# A nanobody against a bacterial ferredoxin domain

The target was a bacterial (2Fe-2S) ferredoxin domain-containing protein: MDKIKSIEELRKLRETAQSFLKARQGEAKVKIYISMGTVGIAAGARDVLLAILDELQKRNFTDVQIIERGSMGLDIEEPVVAVERDGVKVYYGHVTPEMAREIVASHVINGQIVSDWVIAKE

The starting binder was a nanobody of 121 residues: EVQLVESGGGLVQAGGSLRLSCAASGRTDSIIVMGWFRQAPGKERTFVARILWNRPFTYYADSVKGRFTISRDNAKNTVYLQMNSLKPEDTAIYYCAAGDHVGLESGYAYWGQGTQVTVSS

Predicted structure:
């Protein structure tokens, strides 16, 4: 799903994914942060978010919390996605939808940081 | 440790060009970003340009956009700053910097000694 065909389809996918993730109990093992402020949206963050949600749904991975926020202070590098798991928060910059799917598969689900795309760690 | 050595500074007429080089050595596998900063006499050091090490995304201060170009040669572990259409206000000590994360000055852990650029009218 590389393009959204209508605003209605976008809304439904987002609501379905949010309902899917809300069914879990307890604190999530993994947190995904995405910058959805004005700079992030202009750089393509909505398509990135949709790729993340779609990949999580396809892989039936629910042990994750998605945190949409304003700027994370890295506006130049947007779209910015951060993944927090195992006590480490890793920031990725210039993220495309295709990269977002790989970040979900490799880092979010399997714990393997995609080193070449990292722009910061905490 | 990472060591950075700048070269290419000098005296140039307004409207002229210079190319700065910054050779990195040591444990360069930890570098995520390299950049250039400058400090005019009596002023704070300010950002000029940066380039990501593994993906060549660049970013420039507004004052130099369109005139300066940052580039890299991975085989030589070297970053360049091509400075065109130089103005007297570009006169400064230019510093090469490297870091293990993006950010303002605080993201750059390693700094060169600086090279003087003087632009005369």
């Amino acid at each position: 799903m590389d393009k959204i065909k209508s605003i209605e389809e976008l809304r439904k996918l987002r609501e379905t994914a949010q309902s899917f993730l809300k069914a879990r109990q307890g604190e999530a093992k993994v947190k995904i942060y995405i910058s959805m402020g004005t700079v992030g949206i202009a750089a393509g963050a909505r398509d990135v978010l949709l790729a993340i949600l779609d990949e999580l749904q396809k892989r039936n991975f629910t042990d994750v919390q998605i945190i949409e926020r304003g700027s994370m202070g890295l506006d130049i590098e947007e779209p910015v996605v951060a993944v927090e798991r195992d006590g480490v928060k890793v920031y990725y910059g210039h993220v495309t939808p295709e990269m977002a799917r790989e970040i979900v598969a490799s880092h979010v689900i399997n714990g393997q940081i995609v080193s070449d795309w990292v722009i910061a760690k905490e | 440790e990472v060591q950075l050595v700048e070269s290419g500074g000098g005296l140039v007429q307004a409207g002229g060009s210079l190319r700065l080089s910054c050779a990195a050595s040591g444990r360069t596998d930890s570098i995520i970003v390299m950049g250039w900063f400058r400090q005019a006499p009596g002023k704070e050091r300010t950002f000029v340009a940066r380039i990501l090490w593994n993906r060549p995304f660049t970013y420039y201060a507004d004052s130099v956009k369109g005139r300066f170009t940052i580039s890299r040669d991975n085989a030589k572990n070297t970053v360049y700053l091509q400075m065109n259409s130089l103005k007297p206000e570009d006169t400064a000590i230019y510093y090469c910097a490297a870091g293990d994360h993006v950010g303002l000055e605080s993201g750059y852990a390693y700094w060169g000694q600086g090279t003087q650029v003087t632009v005369s009218s």

The site comprised the target's helical residues I76, E77, M99, D116 and W117, strand residues Y91, G93 and I119 to E122, and loop residues L74, H94 and V118. The binder's CDR1 reached it through I32, CDR2 through R50, R55, F57 and Y59, and CDR3 through H101 and V102. Numbering is sequential along each chain, not by an antibody scheme.

All structures and binding outcomes here were computed, not observed. Each candidate was made from the running best, initially the starting binder, and compared with it. Changed positions always belong to the binder, and the residues they touched to the target.

## V to F at position 102

V102 lay against the target's E77 and I119 and shared a backbone hydrogen bond with I119. With F there, the binder was expected to bind far less tightly. No reliable pose emerged; the ring may have been too bulky for this arrangement of CDR3.

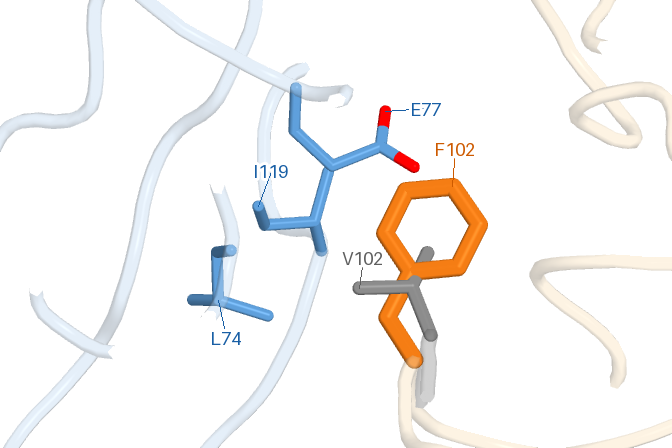
V to F at position 102 near target L74, E77 and I119, with the old side chain gray, the new one orange and target residues blue. Dashes in these pictures mark polar contacts in a single prediction; the text counts only contacts that most of the models share.

## F to Y at position 57, H to I at 101, S to R at 106

F57 rested on H94 and H101 on A120, while S106 had no lasting contact. The binding prediction for the three changes was a loss. The pose was uncertain, and no single change could be blamed.

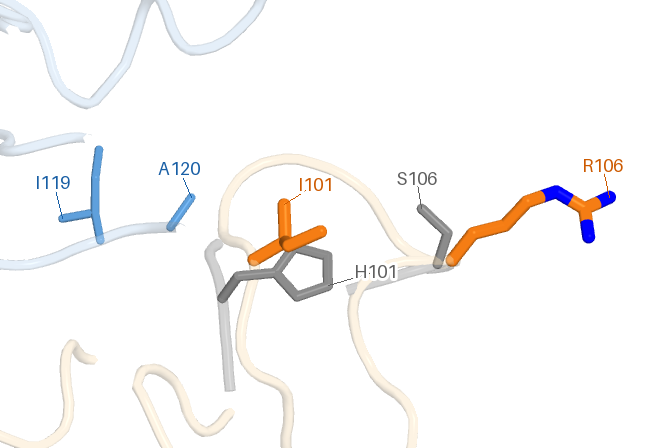
H to I at position 101 and S to R at 106, with target I119 and A120.

## F to Y at position 57, V to F at 102

F57 touched H94, and V102 touched E77 and I119. With Y and F in their places, binding was likely to be much poorer. The complex was unresolved, as it had been with F102 alone, suggesting that Y57 could not compensate.

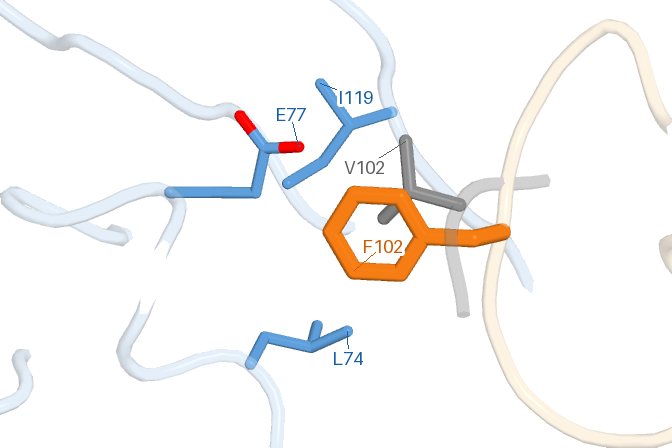
V to F at position 102, with target L74, E77 and I119.

## N to K at position 54, F to Y at 57, Y to E at 108

N54 grazed D116, F57 rested on H94, and Y108 made no steady contact. This candidate was expected to bind more tightly and became the running best. K54 lay against D116 and formed a salt bridge with it, Y57 kept the H94 contact, and E108 stayed clear. The new charge pair was a plausible cause, although it was never tested alone.

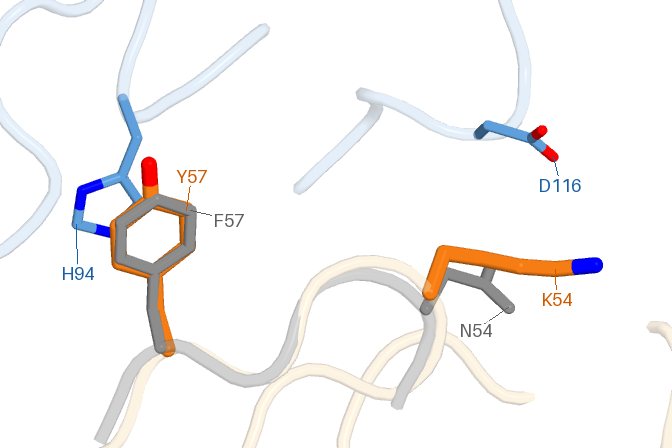
N to K at position 54 and F to Y at 57, with target H94 and D116.

## R to G at position 50, Y to M at 57

R50 formed a salt bridge with E77, and Y57 leaned on H94. The prediction for this pair was a large loss of binding, with no dependable pose. Glycine could not pair with the carboxylate and methionine lacked a ring, so either may have contributed.

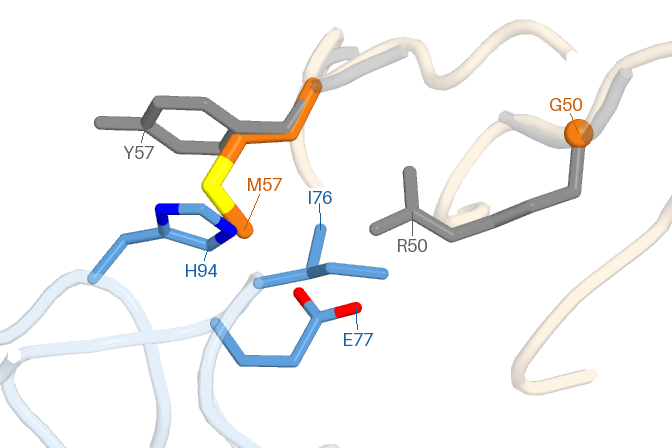
R to G at position 50 and Y to M at 57, with target I76, E77 and H94.

## I to V at position 32, K to H at 54, V to Y at 102

I32 touched V118 and I119, K54 paired with D116, and V102 met E77 and I119. After these changes, binding was likely to be far poorer. The binder could not be placed reliably. A shorter hydrophobic side chain, a mostly neutral histidine and a bulky ring were all possible causes.

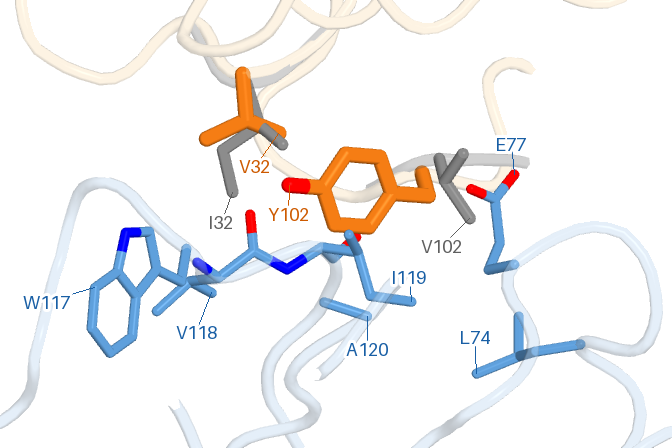
I to V at position 32 and V to Y at 102, with target residues including E77, V118 and I119.

## Y to F at position 57, H to W at 101

Y57 contacted H94, and H101 contacted A120. With F and W, the binder was expected to bind less tightly. F57 still met H94, and W101 reached Y91 as well as A120, so the contacts did not explain the loss.

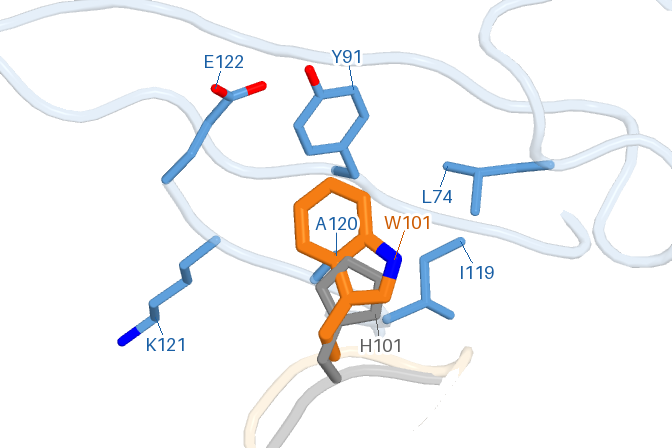
H to W at position 101, with target residues including Y91 and A120.

## I to V at position 32, R to N at 55, Y to F at 57

I32 lay on V118 and I119, and Y57 on H94. R55 rested on W117 and hydrogen-bonded to the backbone of G93, H94 and W117. The predicted result was a large loss, without a trustworthy pose. Asparagine was probably too short to replace those bonds, though its effect was not isolated.

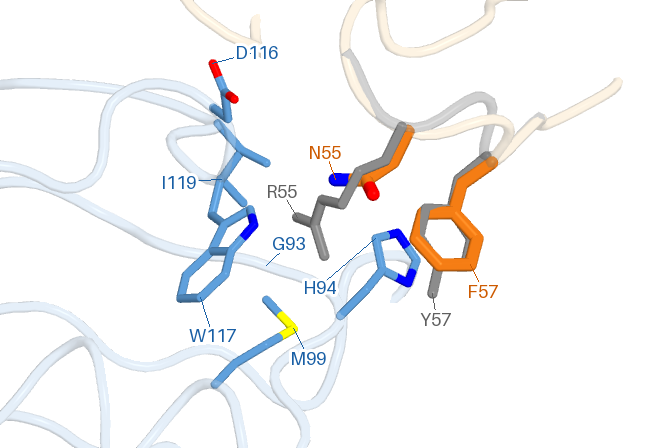
R to N at position 55 and Y to F at 57, with target residues including G93, H94 and W117.

## Y to R at position 57

The ring of Y57 sat against H94. With R instead, binding was likely to be poorer. The pose became uncertain, suggesting that a flexible, charged chain suited H94 less well than a ring.

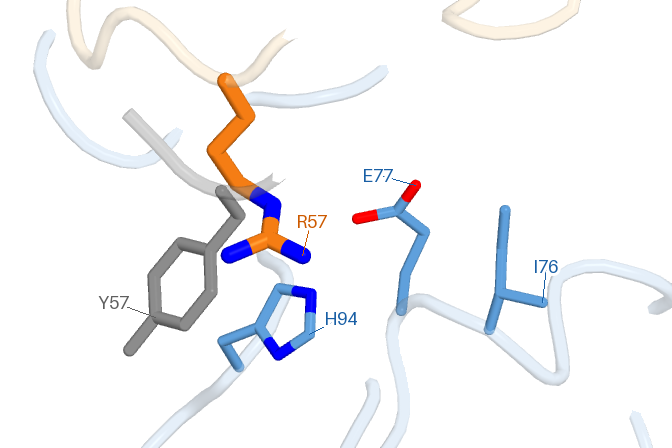
Y to R at position 57, with target I76, E77 and H94.

## R to W at position 55, Y to Q at 57

R55 bonded to the backbone of G93, H94 and W117, while Y57 touched H94. With W and Q, the binder was expected to bind much less tightly. No convincing complex resulted, perhaps because arginine's hydrogen-bond donors and tyrosine's ring were removed together.

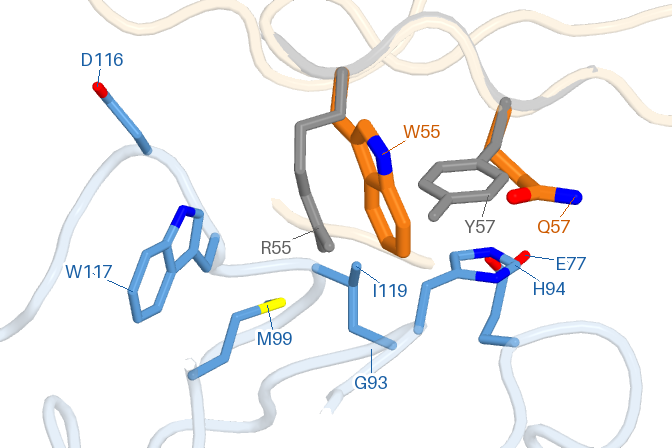
R to W at position 55 and Y to Q at 57, with target residues including G93, H94 and W117.

## Y to H at position 57

Y57 packed against H94. The prediction for H at this position was essentially no change in binding, and the running best kept Y57. H57 preserved the packing and added a hydrogen bond to H94, which may have offset its smaller surface.

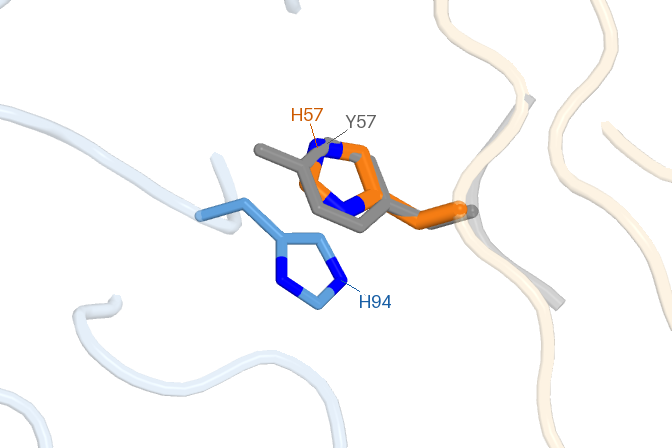
Y to H at position 57, with target H94.

## I to F at position 32, L to E at 52, V to R at 102

I32 touched V118 and I119, L52 brushed E77, H94 and I119, and V102 met E77 and I119. With all three replaced, binding was likely to be far poorer. The pose was unresolved. Charges near the nonpolar I119, repulsion between binder E52 and target E77, or crowding by F32 could have been responsible.

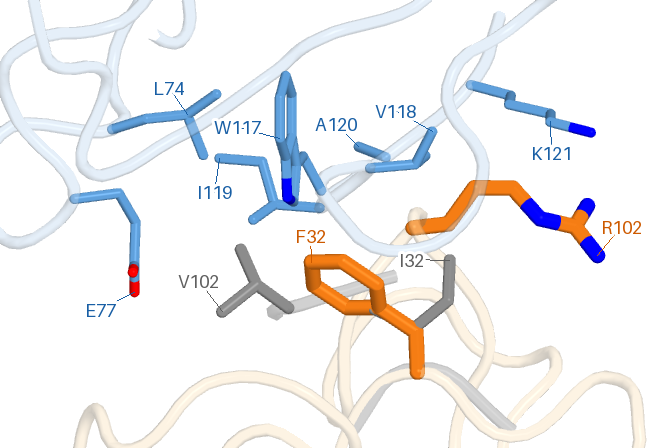
I to F at position 32 and V to R at 102, with target residues including E77, V118 and I119.

## L to M at position 52, R to I at 55, Y to M at 57

L52 lightly touched E77, H94 and I119, R55 bonded to the target's backbone, and Y57 lay on H94. This candidate was expected to bind far less tightly and had no reliable pose. Isoleucine's side chain cannot donate hydrogen bonds, a likely handicap, but the methionines may also have mattered.

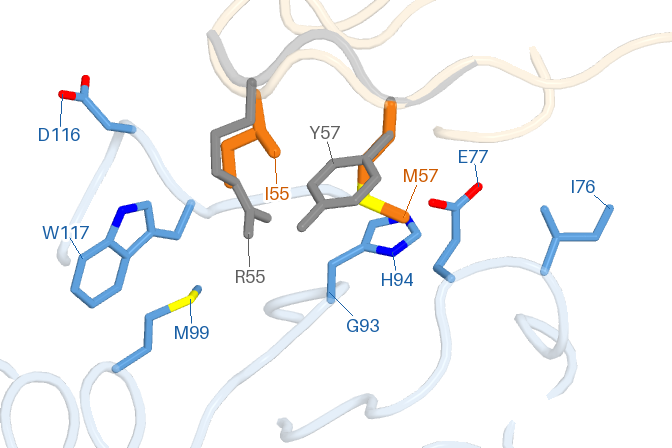
R to I at position 55 and Y to M at 57, with target residues including G93, H94 and W117.

## H to I at position 101, V to F at 102

H101 rested on A120, while V102 touched E77 and I119 and made the backbone hydrogen bond to I119. The binding prediction for this pair was a large gain, and it became the running best.

I101 took over valine's role, including the backbone bond, and also reached L74. F102 now lay against L74, Y91, A120 and E122. The binder's D100 came onto A120 and hydrogen-bonded to the backbone of K121.

CDR3 had apparently slipped by one residue along the target strand, keeping a branched side chain at I119 and giving the ring a roomier, largely hydrophobic surface. Each change had appeared without the other in candidates predicted to bind worse. They probably depended on each other, although those candidates also differed elsewhere.

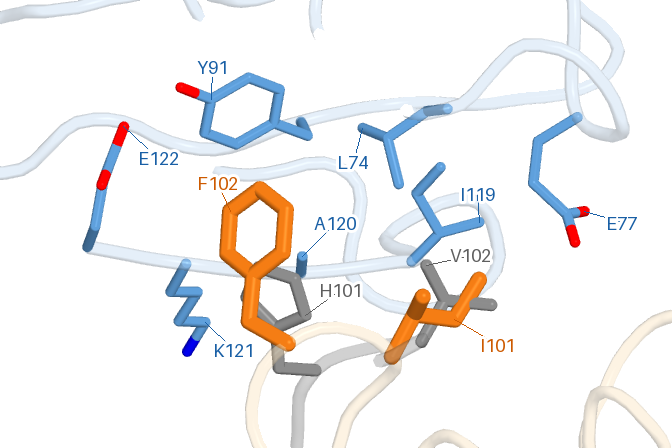
H to I at position 101 and V to F at 102, with target residues including L74, Y91, I119 and A120.

## G to E at position 103

G103 had no steady contact with the target. With E there, binding was likely to be better, and this candidate became the running best. E103 made no lasting contact either, though the binder's R55 now touched M99. The contacts offered no clear explanation; replacing glycine may have stiffened the loop.

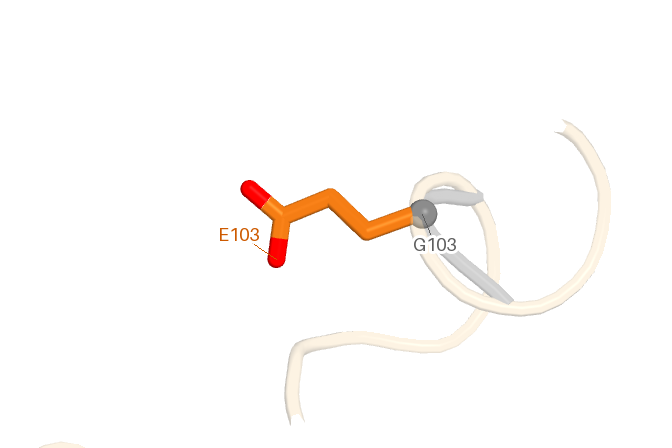
G to E at position 103, with no target residue close enough to be drawn.

## I to L at position 32, R to E at 50, Y to G at 57

I32 lay on V118 and I119, R50 paired with E77, and Y57 touched H94. With these changes, the binder was expected to bind much less tightly. No dependable pose was found. Placing a negative charge opposite E77 and removing the ring at 57 were both plausible causes.

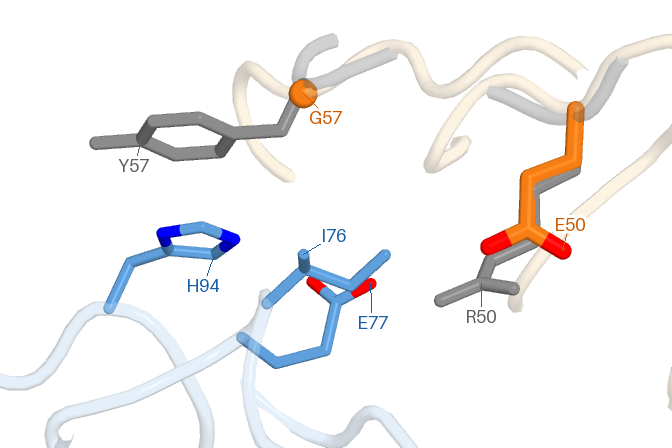
R to E at position 50 and Y to G at 57, with target I76, E77 and H94.

## D to E at position 100

D100 touched A120 and hydrogen-bonded to the backbone of K121. The prediction for E was a large loss of binding, with the pose unresolved. Since the charge was unchanged, the extra methylene probably spoiled a close geometric fit.

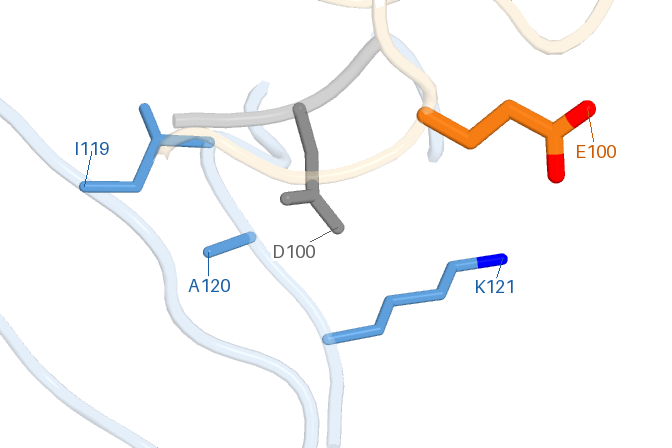
D to E at position 100, with target I119, A120 and K121.

## The final design

The best design overall carried K54, Y57, I101, F102, E103 and E108. It had a confidently modelled interface and was predicted to bind far better than the starting binder.

Its sequence was: EVQLVESGGGLVQAGGSLRLSCAASGRTDSIIVMGWFRQAPGKERTFVARILWKRPYTYYADSVKGRFTISRDNAKNTVYLQMNSLKPEDTAIYYCAAGDIFELESGEAYWGQGTQVTVSS

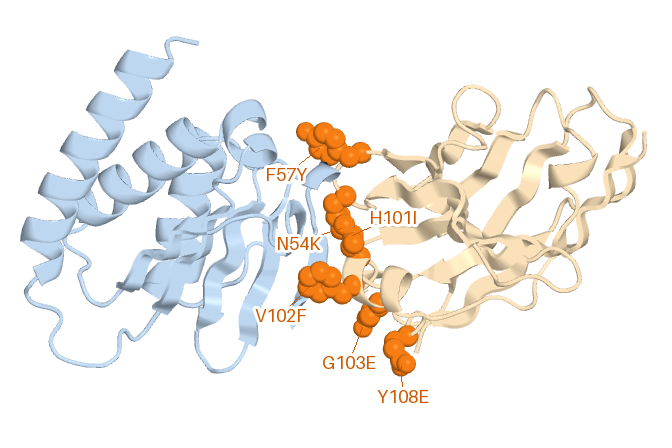
The final complex, with the target pale blue, the binder pale orange and side chains that differ from the start as orange spheres.

## What the target wants from a binder

Along the target strand from I119 to K121, the predictions favored a short acidic residue at binder position 100, a branched hydrophobic one at 101 and an aromatic ring at 102 covering L74, Y91 and A120. The binder's I32 and L52 added nonpolar packing around I119, and Y59 covered I76.

In CDR2, they favored R50 opposite the target's E77, K54 beside D116, R55 bonding to the backbone of G93 and H94, and a ring such as Y or H at 57 against H94. The evidence for positions 32, 50, 52, 54 and 55 came only from combined changes. E103 was favored without any steady contact.

The predictions argued against lengthening D100, putting arginine at 57, replacing R50 or R55, and enlarging position 102 while histidine remained at 101.